# Designing a minibinder for a flavodoxin-like domain

Our target is a flavodoxin-like domain-containing protein.

Target sequence: MRPTLLIVHHSATGGTQQIAEAAAAGARHGEEVDVIFRHAAESGPDDLIAADLFLFATPEMLAAMAGVMKDFFDRSYYPALDRIAGRPYALLVCAGSDGSNAVRQVERIAAGWRLKRVADPLIVCTEAQTPEAILAPKRIAPEDLARCGDLGRALAAGLSLGIF

Starting binder: DDDDDDDDDENLKELLRVAEFMPNGDDDDKRIIIRTLRRFLNGEISKSELRRQLLRYSRSSNPFTKRIIKIIFEIL

Co-folded model of the target and the binder:
């Protein structure tokens, strides 16, 4: 039976969608794992309890994770508490110029669940700094998409090889 | 065992991908392990030499390093 990677994602302007899709494609490449790709509003604690590895993908919005991703954590935290301890996770963030505070917020929640971080957070910066650029649809550079795909492939390999 | 098959080499390539993304507190050990495994996969060193060079890391205080080395030795 193949292990399961759950990707929980939210995107406002398309950037996080693109990088999460790249990670999903990378993870599926070798067919070693099943990838469950779920929007945060459609996901909850049962998805976490059922999966072997988590990838959380959020934009940084107003120096924080997206509200839709926070809602997923608020709904999932206590029902999953003590049922997912020790499970591996990684984090993708799409940001204008920073992303570090969204990372810190997710890591604090993951620490409360006693999850094991198995990769450094991957932050993709779009360099959007004006309101117009921040609100515009995003197009992620091919090299950044390749990095996210490589992360997904590494997560699948680590899970299937028993590293995590 | 020097009679590797393609599956063992492919698993080591995937392990290399994992090592490149794994967090660790000692970047020197990670860098050396990655470089040594690349040399093996490139045919620059033998399976026995790979084992000899990585043996010291089997008792690393870093749990990710220990696990990577354990898996490498299980593949070999």
């Amino acid at each position: 039976m193949r292990p399961t990677l759950l990707i929980v994602h939210h995107s406002a302007t398309g950037g996080t969608q693109q990088i999460a899709e790249a990670a999903a494609a990378g993870a599926r490449h070798g067919e070693e794992v099943d990838v469950i790709f779920r929007h945060a509003a459609e996901s909850g604690p049962d998805d976490l309890i059922a999966a072997d590895l988590f990838l959380f993908a959020t934009p940084e919005m107003l120096a924080a994770m997206a509200g839709v991703m926070k809602d997923f954590f608020d709904r999932s935290y206590y029902p999953a508490l003590d049922r997912i301890a020790g499970r591996p996770y990684a984090l993708l963030v799409c940001a204008g110029s920073d992303g570090s505070n969204a990372v810190r917020q997710v890591e604090r929640i993951a620490a409360g669940w006693r999850l094991k971080r198995v990769a450094d957070p991957l932050i993709v910066c779009t360099e959007a700094q004006t309101p117009e650029a921040i609100l515009a649809p995003k197009r992620i550079a091919p090299e950044d998409l390749a990095r996210c795909g490589d992360l997904g492939r590494a997560l699948a390999a680590g899970l299937s090889l028993g590293i995590f | 065992d020097d009679d590797d098959d393609d599956d063992d080499d492919e698993n080591l390539k995937e392990l290399l991908r994992v090592a490149e993304f794994m967090p660790n507190g000692d970047d020197d050990d990670k860098r050396i392990i990655i470089r040594t495994l690349r040399r093996f996969l490139n045919g620059e060193i033998s399976k026995s030499e790979l084992r000899r060079q990585l043996l010291r890391y089997s008792r690393s205080s870093n749990p990710f390093t220990k696990r990577i080395i354990k898996i490498i030795f299980e593949i070999l």

Every structure and outcome here comes from computation, with nothing measured at the bench.

## Arg17 to Asp, Pro23 to Leu

My guess, from the model, is that these binder substitutions together weaken binding. Asp17 removes a positive charge beside the target's Arg153, which sounds helpful, but it only grazes target Ala154, and the binder's Glu14 loses its salt bridge to Arg153. In the loop after helix 1, Pro23 rests against target Val118 and Ala119, whereas leucine finds no lasting partner. We keep the starting design as the incumbent.

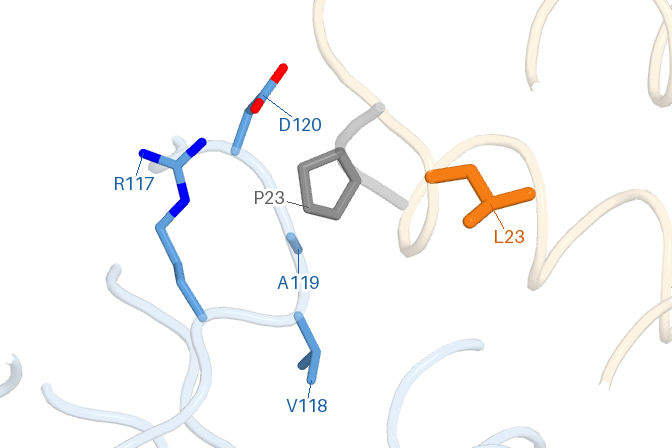
Pro23 to Leu beside target Val118 and Ala119, with the old side chain gray, the new one orange and target residues blue. In every panel, a dashed line is a polar contact in that particular model; only those that persist from model to model count as bonds in the text.

## Glu10 to Leu, Val18 to Lys

There is reason to expect that this candidate binds far more weakly. The model cannot place it reliably, so we reason from the incumbent. There, in helix 1, Glu10 only brushes the target's Arg153, while Val18 sits among target Ala154, Ala157, Gly158, Ile163 and Phe164. Burying a lysine's charge in that nonpolar patch is plausibly costly.

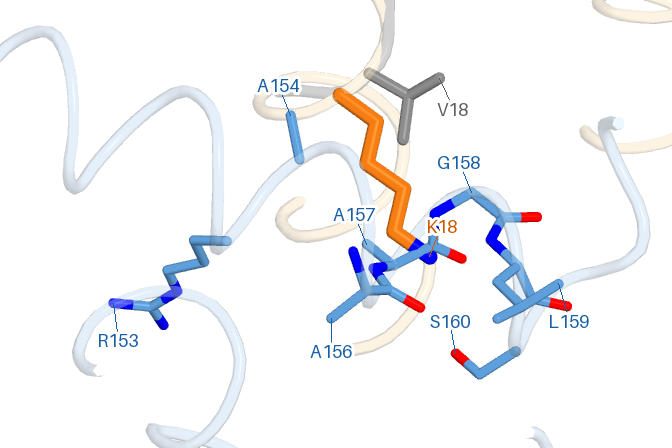
Val18 to Lys, overlaid on the incumbent's pose, near target Ala154, Ala157 and Gly158.

## Val18 to Met, Phe21 to Trp

This pair is predicted to be neutral for binding. Met18 covers much the same patch as valine, minus target Ala157. Further along helix 1, Trp21 preserves phenylalanine's backbone hydrogen bond to target Asp120 and its packing against Asp150, Leu151 and Ala154. It also reaches target Leu122 and hydrogen-bonds to Asp150, yet the pair gains nothing overall, and the incumbent stays.

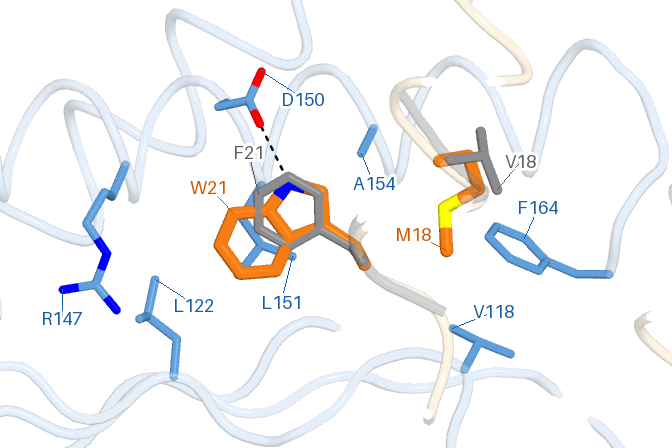
Val18 to Met and Phe21 to Trp among target Leu122, Asp150, Leu151, Ala154 and Phe164.

## Phe21 to Tyr, Pro23 to Tyr

For this candidate, predicted affinity falls relative to the incumbent. Tyr21 loses both the backbone hydrogen bond to target Asp120 and the contact with Leu151, and Tyr23 gives up proline's hold on target Val118 and Ala119. The binder's Met22 now meets target Ala154 and Leu155, which suggests that the segment has shifted.

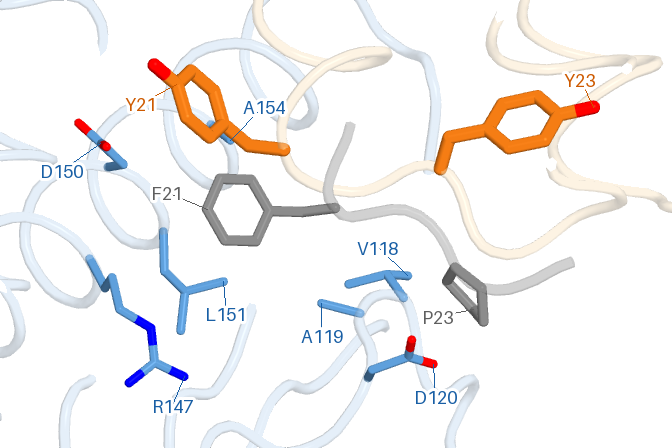
Phe21 to Tyr and Pro23 to Tyr near target Val118, Ala119, Asp120 and Leu151.

## Glu14 to Tyr, Pro23 to Val

My guess is that these substitutions weaken binding greatly. No trustworthy complex emerges, leaving us no new contacts to inspect. Tyrosine cannot make the salt bridge from Glu14 to target Arg153, and valine lacks the ring with which proline constrains the loop. Either could matter.

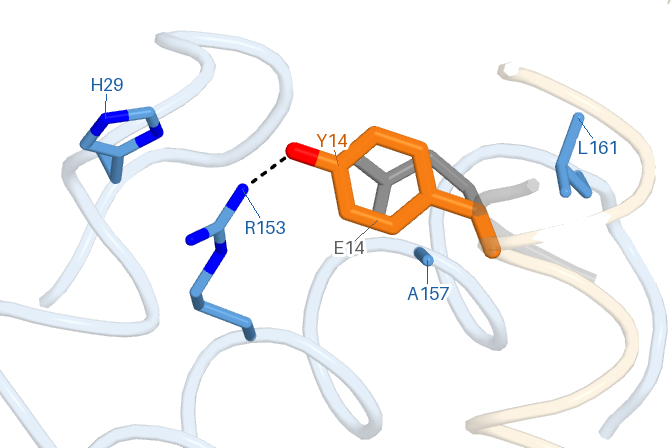
Glu14 to Tyr near target Arg153, Ala157 and Leu161.

## Val18 to Tyr, Arg67 to Lys

There is reason to expect that this pair makes binding stronger. Tyr18 keeps valine's contacts with target Gly158, Ile163 and Phe164, and reaches across to hydrogen-bond with the backbone of Val118. An uncharged ring with a polar tip seems well suited here. In helix 4, Lys67 still touches target Ile163, giving up arginine's hydrogen bond to that backbone but also its closeness to the positive Lys116. We cannot divide the credit, and both substitutions enter the new incumbent.

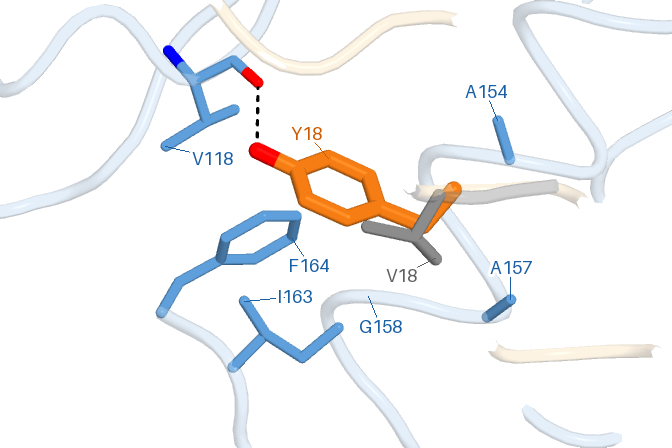
Val18 to Tyr among target Val118, Gly158, Ile163 and Phe164.

## Arg17 to Ile, Met22 to Ile

These substitutions are predicted to be favorable for binding. Arg17 holds a positive charge against the target's Arg153; isoleucine removes that likely repulsion and lies against Asp150, Arg153 and Ala154. Binder position 22 remains marginal to the interface.

Elsewhere, the binder's Glu10 takes over the Arg153 salt bridge from Glu14, and its Asn24 gains hydrogen bonds to target Arg117 and Asp120, although Tyr18 loses some packing. The gain may therefore be partly indirect. This candidate becomes the incumbent.

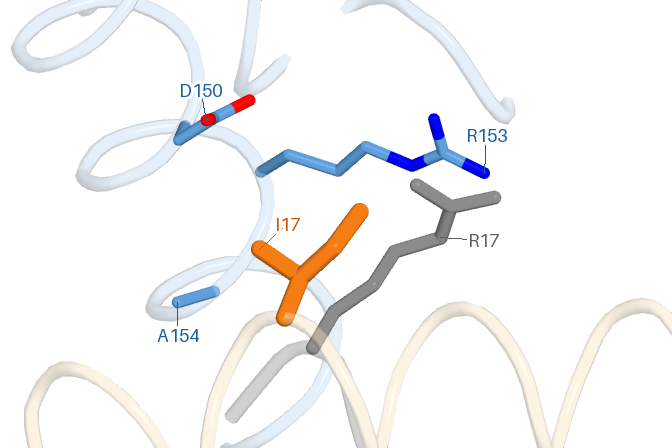
Arg17 to Ile beside target Asp150, Arg153 and Ala154.

## Glu10 to Gln, Lys67 to Tyr

For this candidate, predicted affinity falls sharply. Gln10 loses the salt bridge to target Arg153 and finds no replacement. Tyr67 stays against target Ile163 and adds a hydrogen bond to the backbone of Gly162, but the binder's Leu15 comes away from Ile163. The new bond apparently cannot pay for these losses.

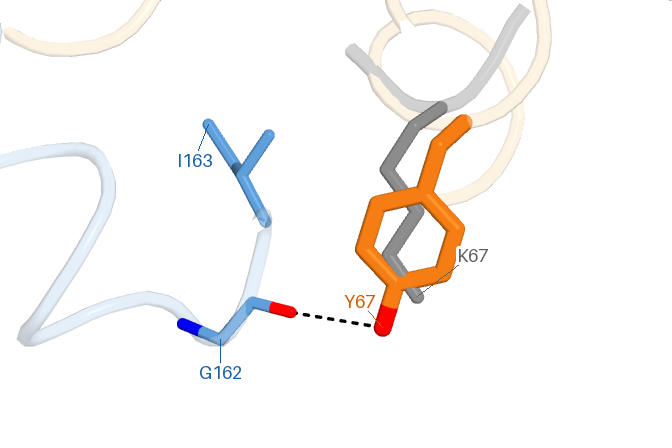
Lys67 to Tyr beside target Gly162 and Ile163.

## Glu14 to Asp, Glu20 to His

My guess is that this pair strengthens binding. The shorter Asp14 restores a salt bridge to target Arg153, while still touching Ala157 and still lying near the like-charged Glu32. The binder's Glu10 now shares that arginine with it. Neither residue at binder position 20 engages the target consistently, so the bridge is the visible explanation, though removing an acid could also help. We carry both substitutions forward.

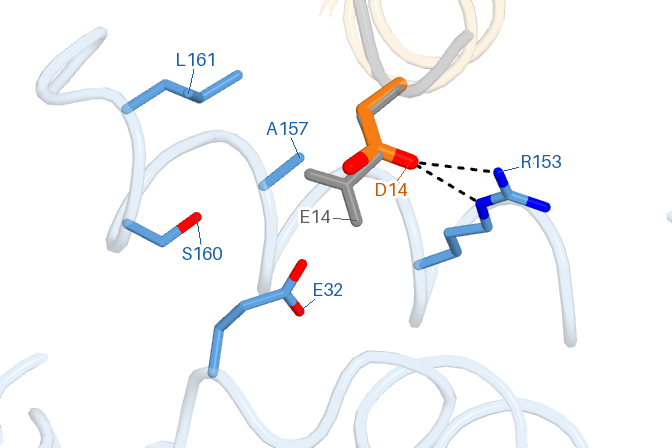
Glu14 to Asp near target Glu32, Arg153 and Ala157.

## Arg39 to Gln, Phe64 to Tyr

There is reason to expect that this candidate binds neither more strongly nor more weakly. Binder position 39, in helix 2, has no persistent contact before or after. In helix 4, Phe64 leans on target Lys116 and Val118, and tyrosine retains only Val118. The incumbent stands.

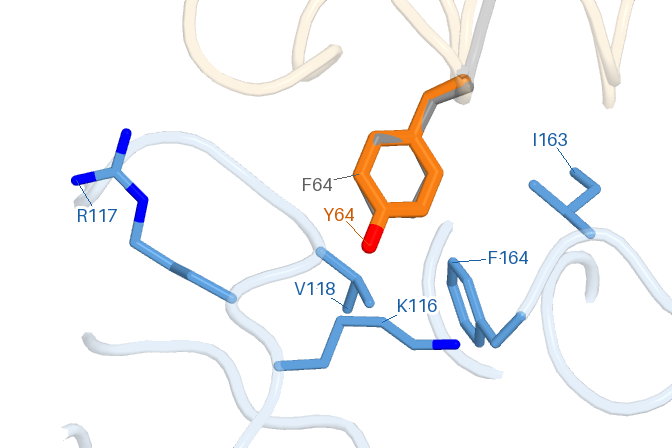
Phe64 to Tyr near target Lys116 and Val118.

## Phe64 to Tyr, Ile71 to Val

This combination is predicted to be neutral for binding. Tyr64 keeps target Val118 and trades Lys116 for Phe164. Further along helix 4, the smaller Val71 retains target Ile163 but no longer reaches Leu161. Both changes may be mild, or they may offset each other; we adopt neither.

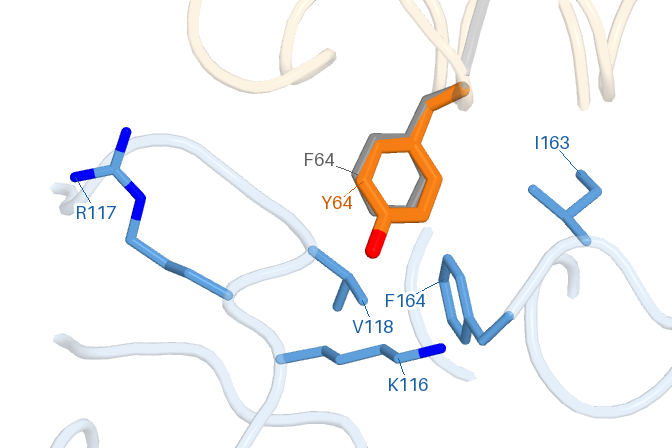
Phe64 to Tyr near target Lys116, Val118 and Phe164.

## Pro23 to Tyr, Phe64 to Tyr

Here, predicted affinity falls steeply relative to the incumbent. Tyr23 leaves target Val118 and Ala119, the adjacent binder Asn24 loses its hydrogen bond to Arg117, and Tyr64 merely skims target Lys116. Since the previous two candidates tolerate Tyr64, suspicion falls on replacing the proline, which may hold the loop in shape.

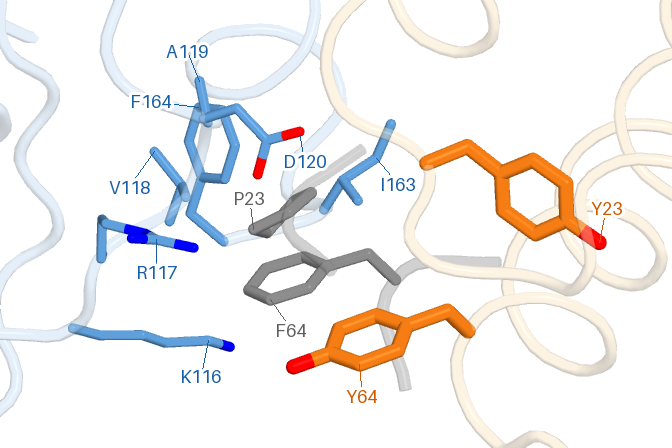
Pro23 to Tyr and Phe64 to Tyr near target Lys116, Arg117, Val118 and Ala119.

## Pro23 to Tyr, Arg35 to Ala

My guess is that this pair weakens binding severely. The model settles on no dependable arrangement. The binder's Arg35, in helix 2, has no regular target partner to lose, so the proline is again the likelier cause, although an effect of Ala35 on the binder's fold remains possible.

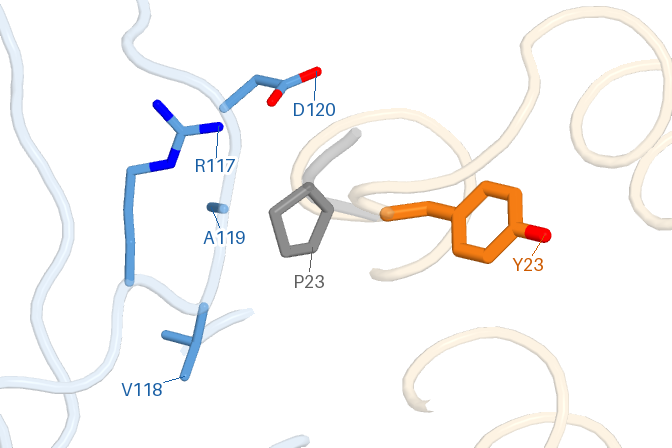
Pro23 to Tyr, overlaid on the incumbent's pose, beside target Val118 and Ala119.

## Pro23 to Phe, Ile71 to Val

There is reason to expect that these substitutions make binding much weaker. Phe23 also misses target Val118 and Ala119, so tyrosine's hydroxyl seems not to be the issue. Val71 only brushes target Leu161 and Ile163, and the binder's Tyr18 loses its hydrogen bond to the Val118 backbone. With Val71 tolerated earlier, I infer that changing the loop unsettles the wider interface.

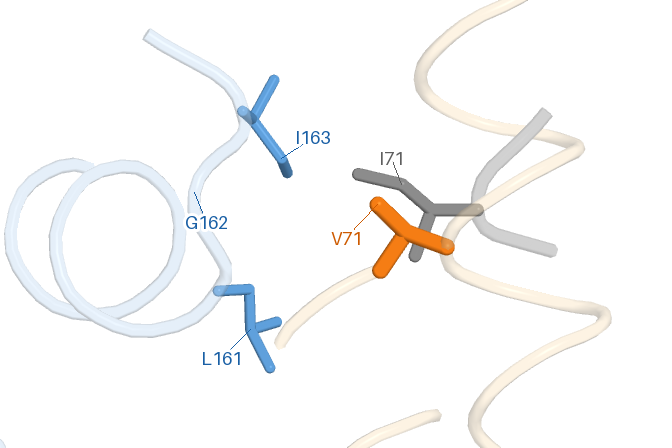
Ile71 to Val beside target Leu161 and Ile163.

## Lys67 to Glu, Ile71 to Gln

This pair is predicted to be unfavorable for binding. Glu67 touches target Ile163 as lysine does, so contacts say little about the charge reversal. Gln71 exchanges isoleucine's packing against target Leu161 and Ile163 for a hydrogen bond to the Leu161 backbone, probably a poor trade on such a greasy surface.

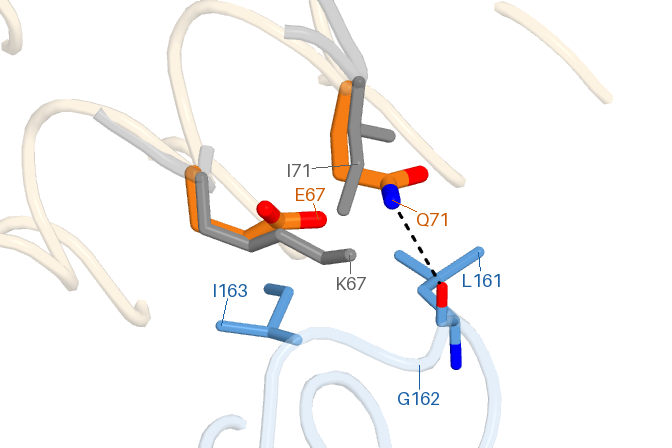
Lys67 to Glu and Ile71 to Gln near target Leu161, Gly162 and Ile163.

## Phe21 to Tyr, Ile71 to Leu

For this candidate, predicted affinity falls a long way. Tyr21 keeps its backbone bond to target Asp120 and gains a hydrogen bond to the Arg147 backbone, but loses Asp150 and Ala154. Leu71 lets go of target Leu161, and the binder's Ile68 parts from Ile163. Both Tyr21 candidates lose some of phenylalanine's packing, though neither isolates that substitution.

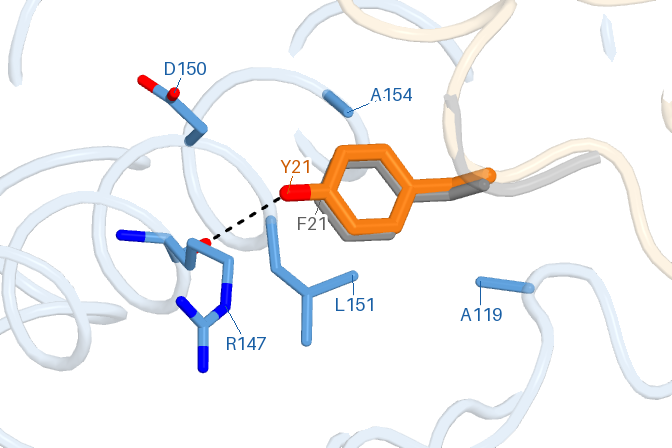
Phe21 to Tyr among target Arg147, Asp150, Leu151 and Ala154.

## Asp14 to Asn, Phe64 to Tyr

My guess is that these substitutions leave binding essentially unchanged. Asn14 turns the salt bridge with target Arg153 into a hydrogen bond and no longer puts a negative charge near Glu32, effects that may cancel. Tyr64 meets target Lys116 and Val118 just as phenylalanine does. We keep the incumbent.

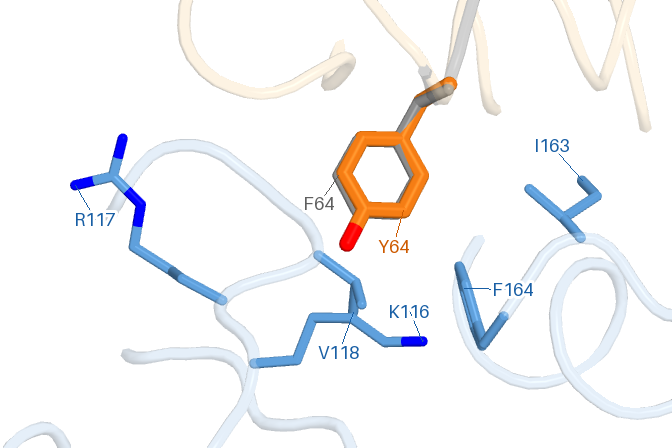
Phe64 to Tyr beside target Lys116 and Val118.

## What this target wants

The best design overall is the candidate that introduces Asp14 and His20. It carries Glu14 to Asp, Arg17 to Ile, Val18 to Tyr, Glu20 to His, Met22 to Ile and Arg67 to Lys. Its interface is modelled with confidence, and it is predicted to bind far better than the starting design.

Final binder: DDDDDDDDDENLKDLLIYAHFIPNGDDDDKRIIIRTLRRFLNGEISKSELRRQLLRYSRSSNPFTKKIIKIIFEIL

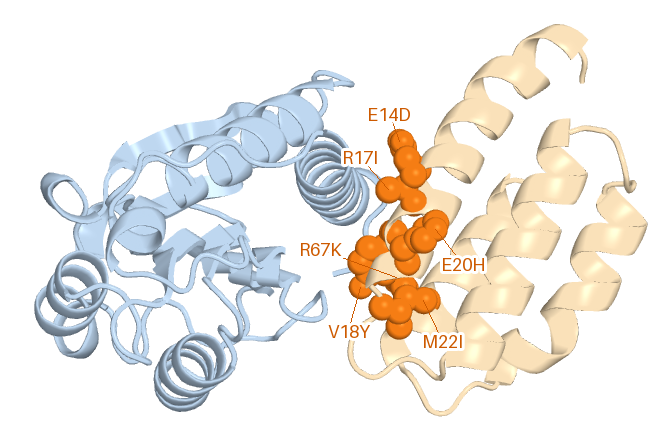
The whole final complex, with the target pale blue, the binder pale orange and the side chains that differ from the start as orange spheres.

Every candidate changes two residues, so our preferences for single positions are inferences. Along binder helix 1, the predictions favor surrounding the target's Arg153 with an acid at position 10, a short acid or amide at 14, and a nonpolar isoleucine at 17. They favor tyrosine at binder position 18, against target Ile163 and Phe164 and bonded to the Val118 backbone. At 21 they favor phenylalanine, lying on target Leu151 and Ala154 with its backbone paired to Asp120; tryptophan appears tolerable.

In the binder's loop, they favor Pro23 against target Val118 and Ala119, with Asn24 bonding to Arg117 and Asp120. In helix 4, position 64 accepts phenylalanine or tyrosine, and lysine suits 67. The binder's Leu15, Ile68 and Ile71 supply hydrophobic cover for the target surface around Leu161 and Ile163.

Above all, the predictions argue against replacing the binder's Pro23, since every candidate that does so fares worse. More tentatively, they discourage lysine at 18, tyrosine at 21, a polar residue at 71 and losing the acid at 10. And they warn against trading nonpolar packing for a new hydrogen bond.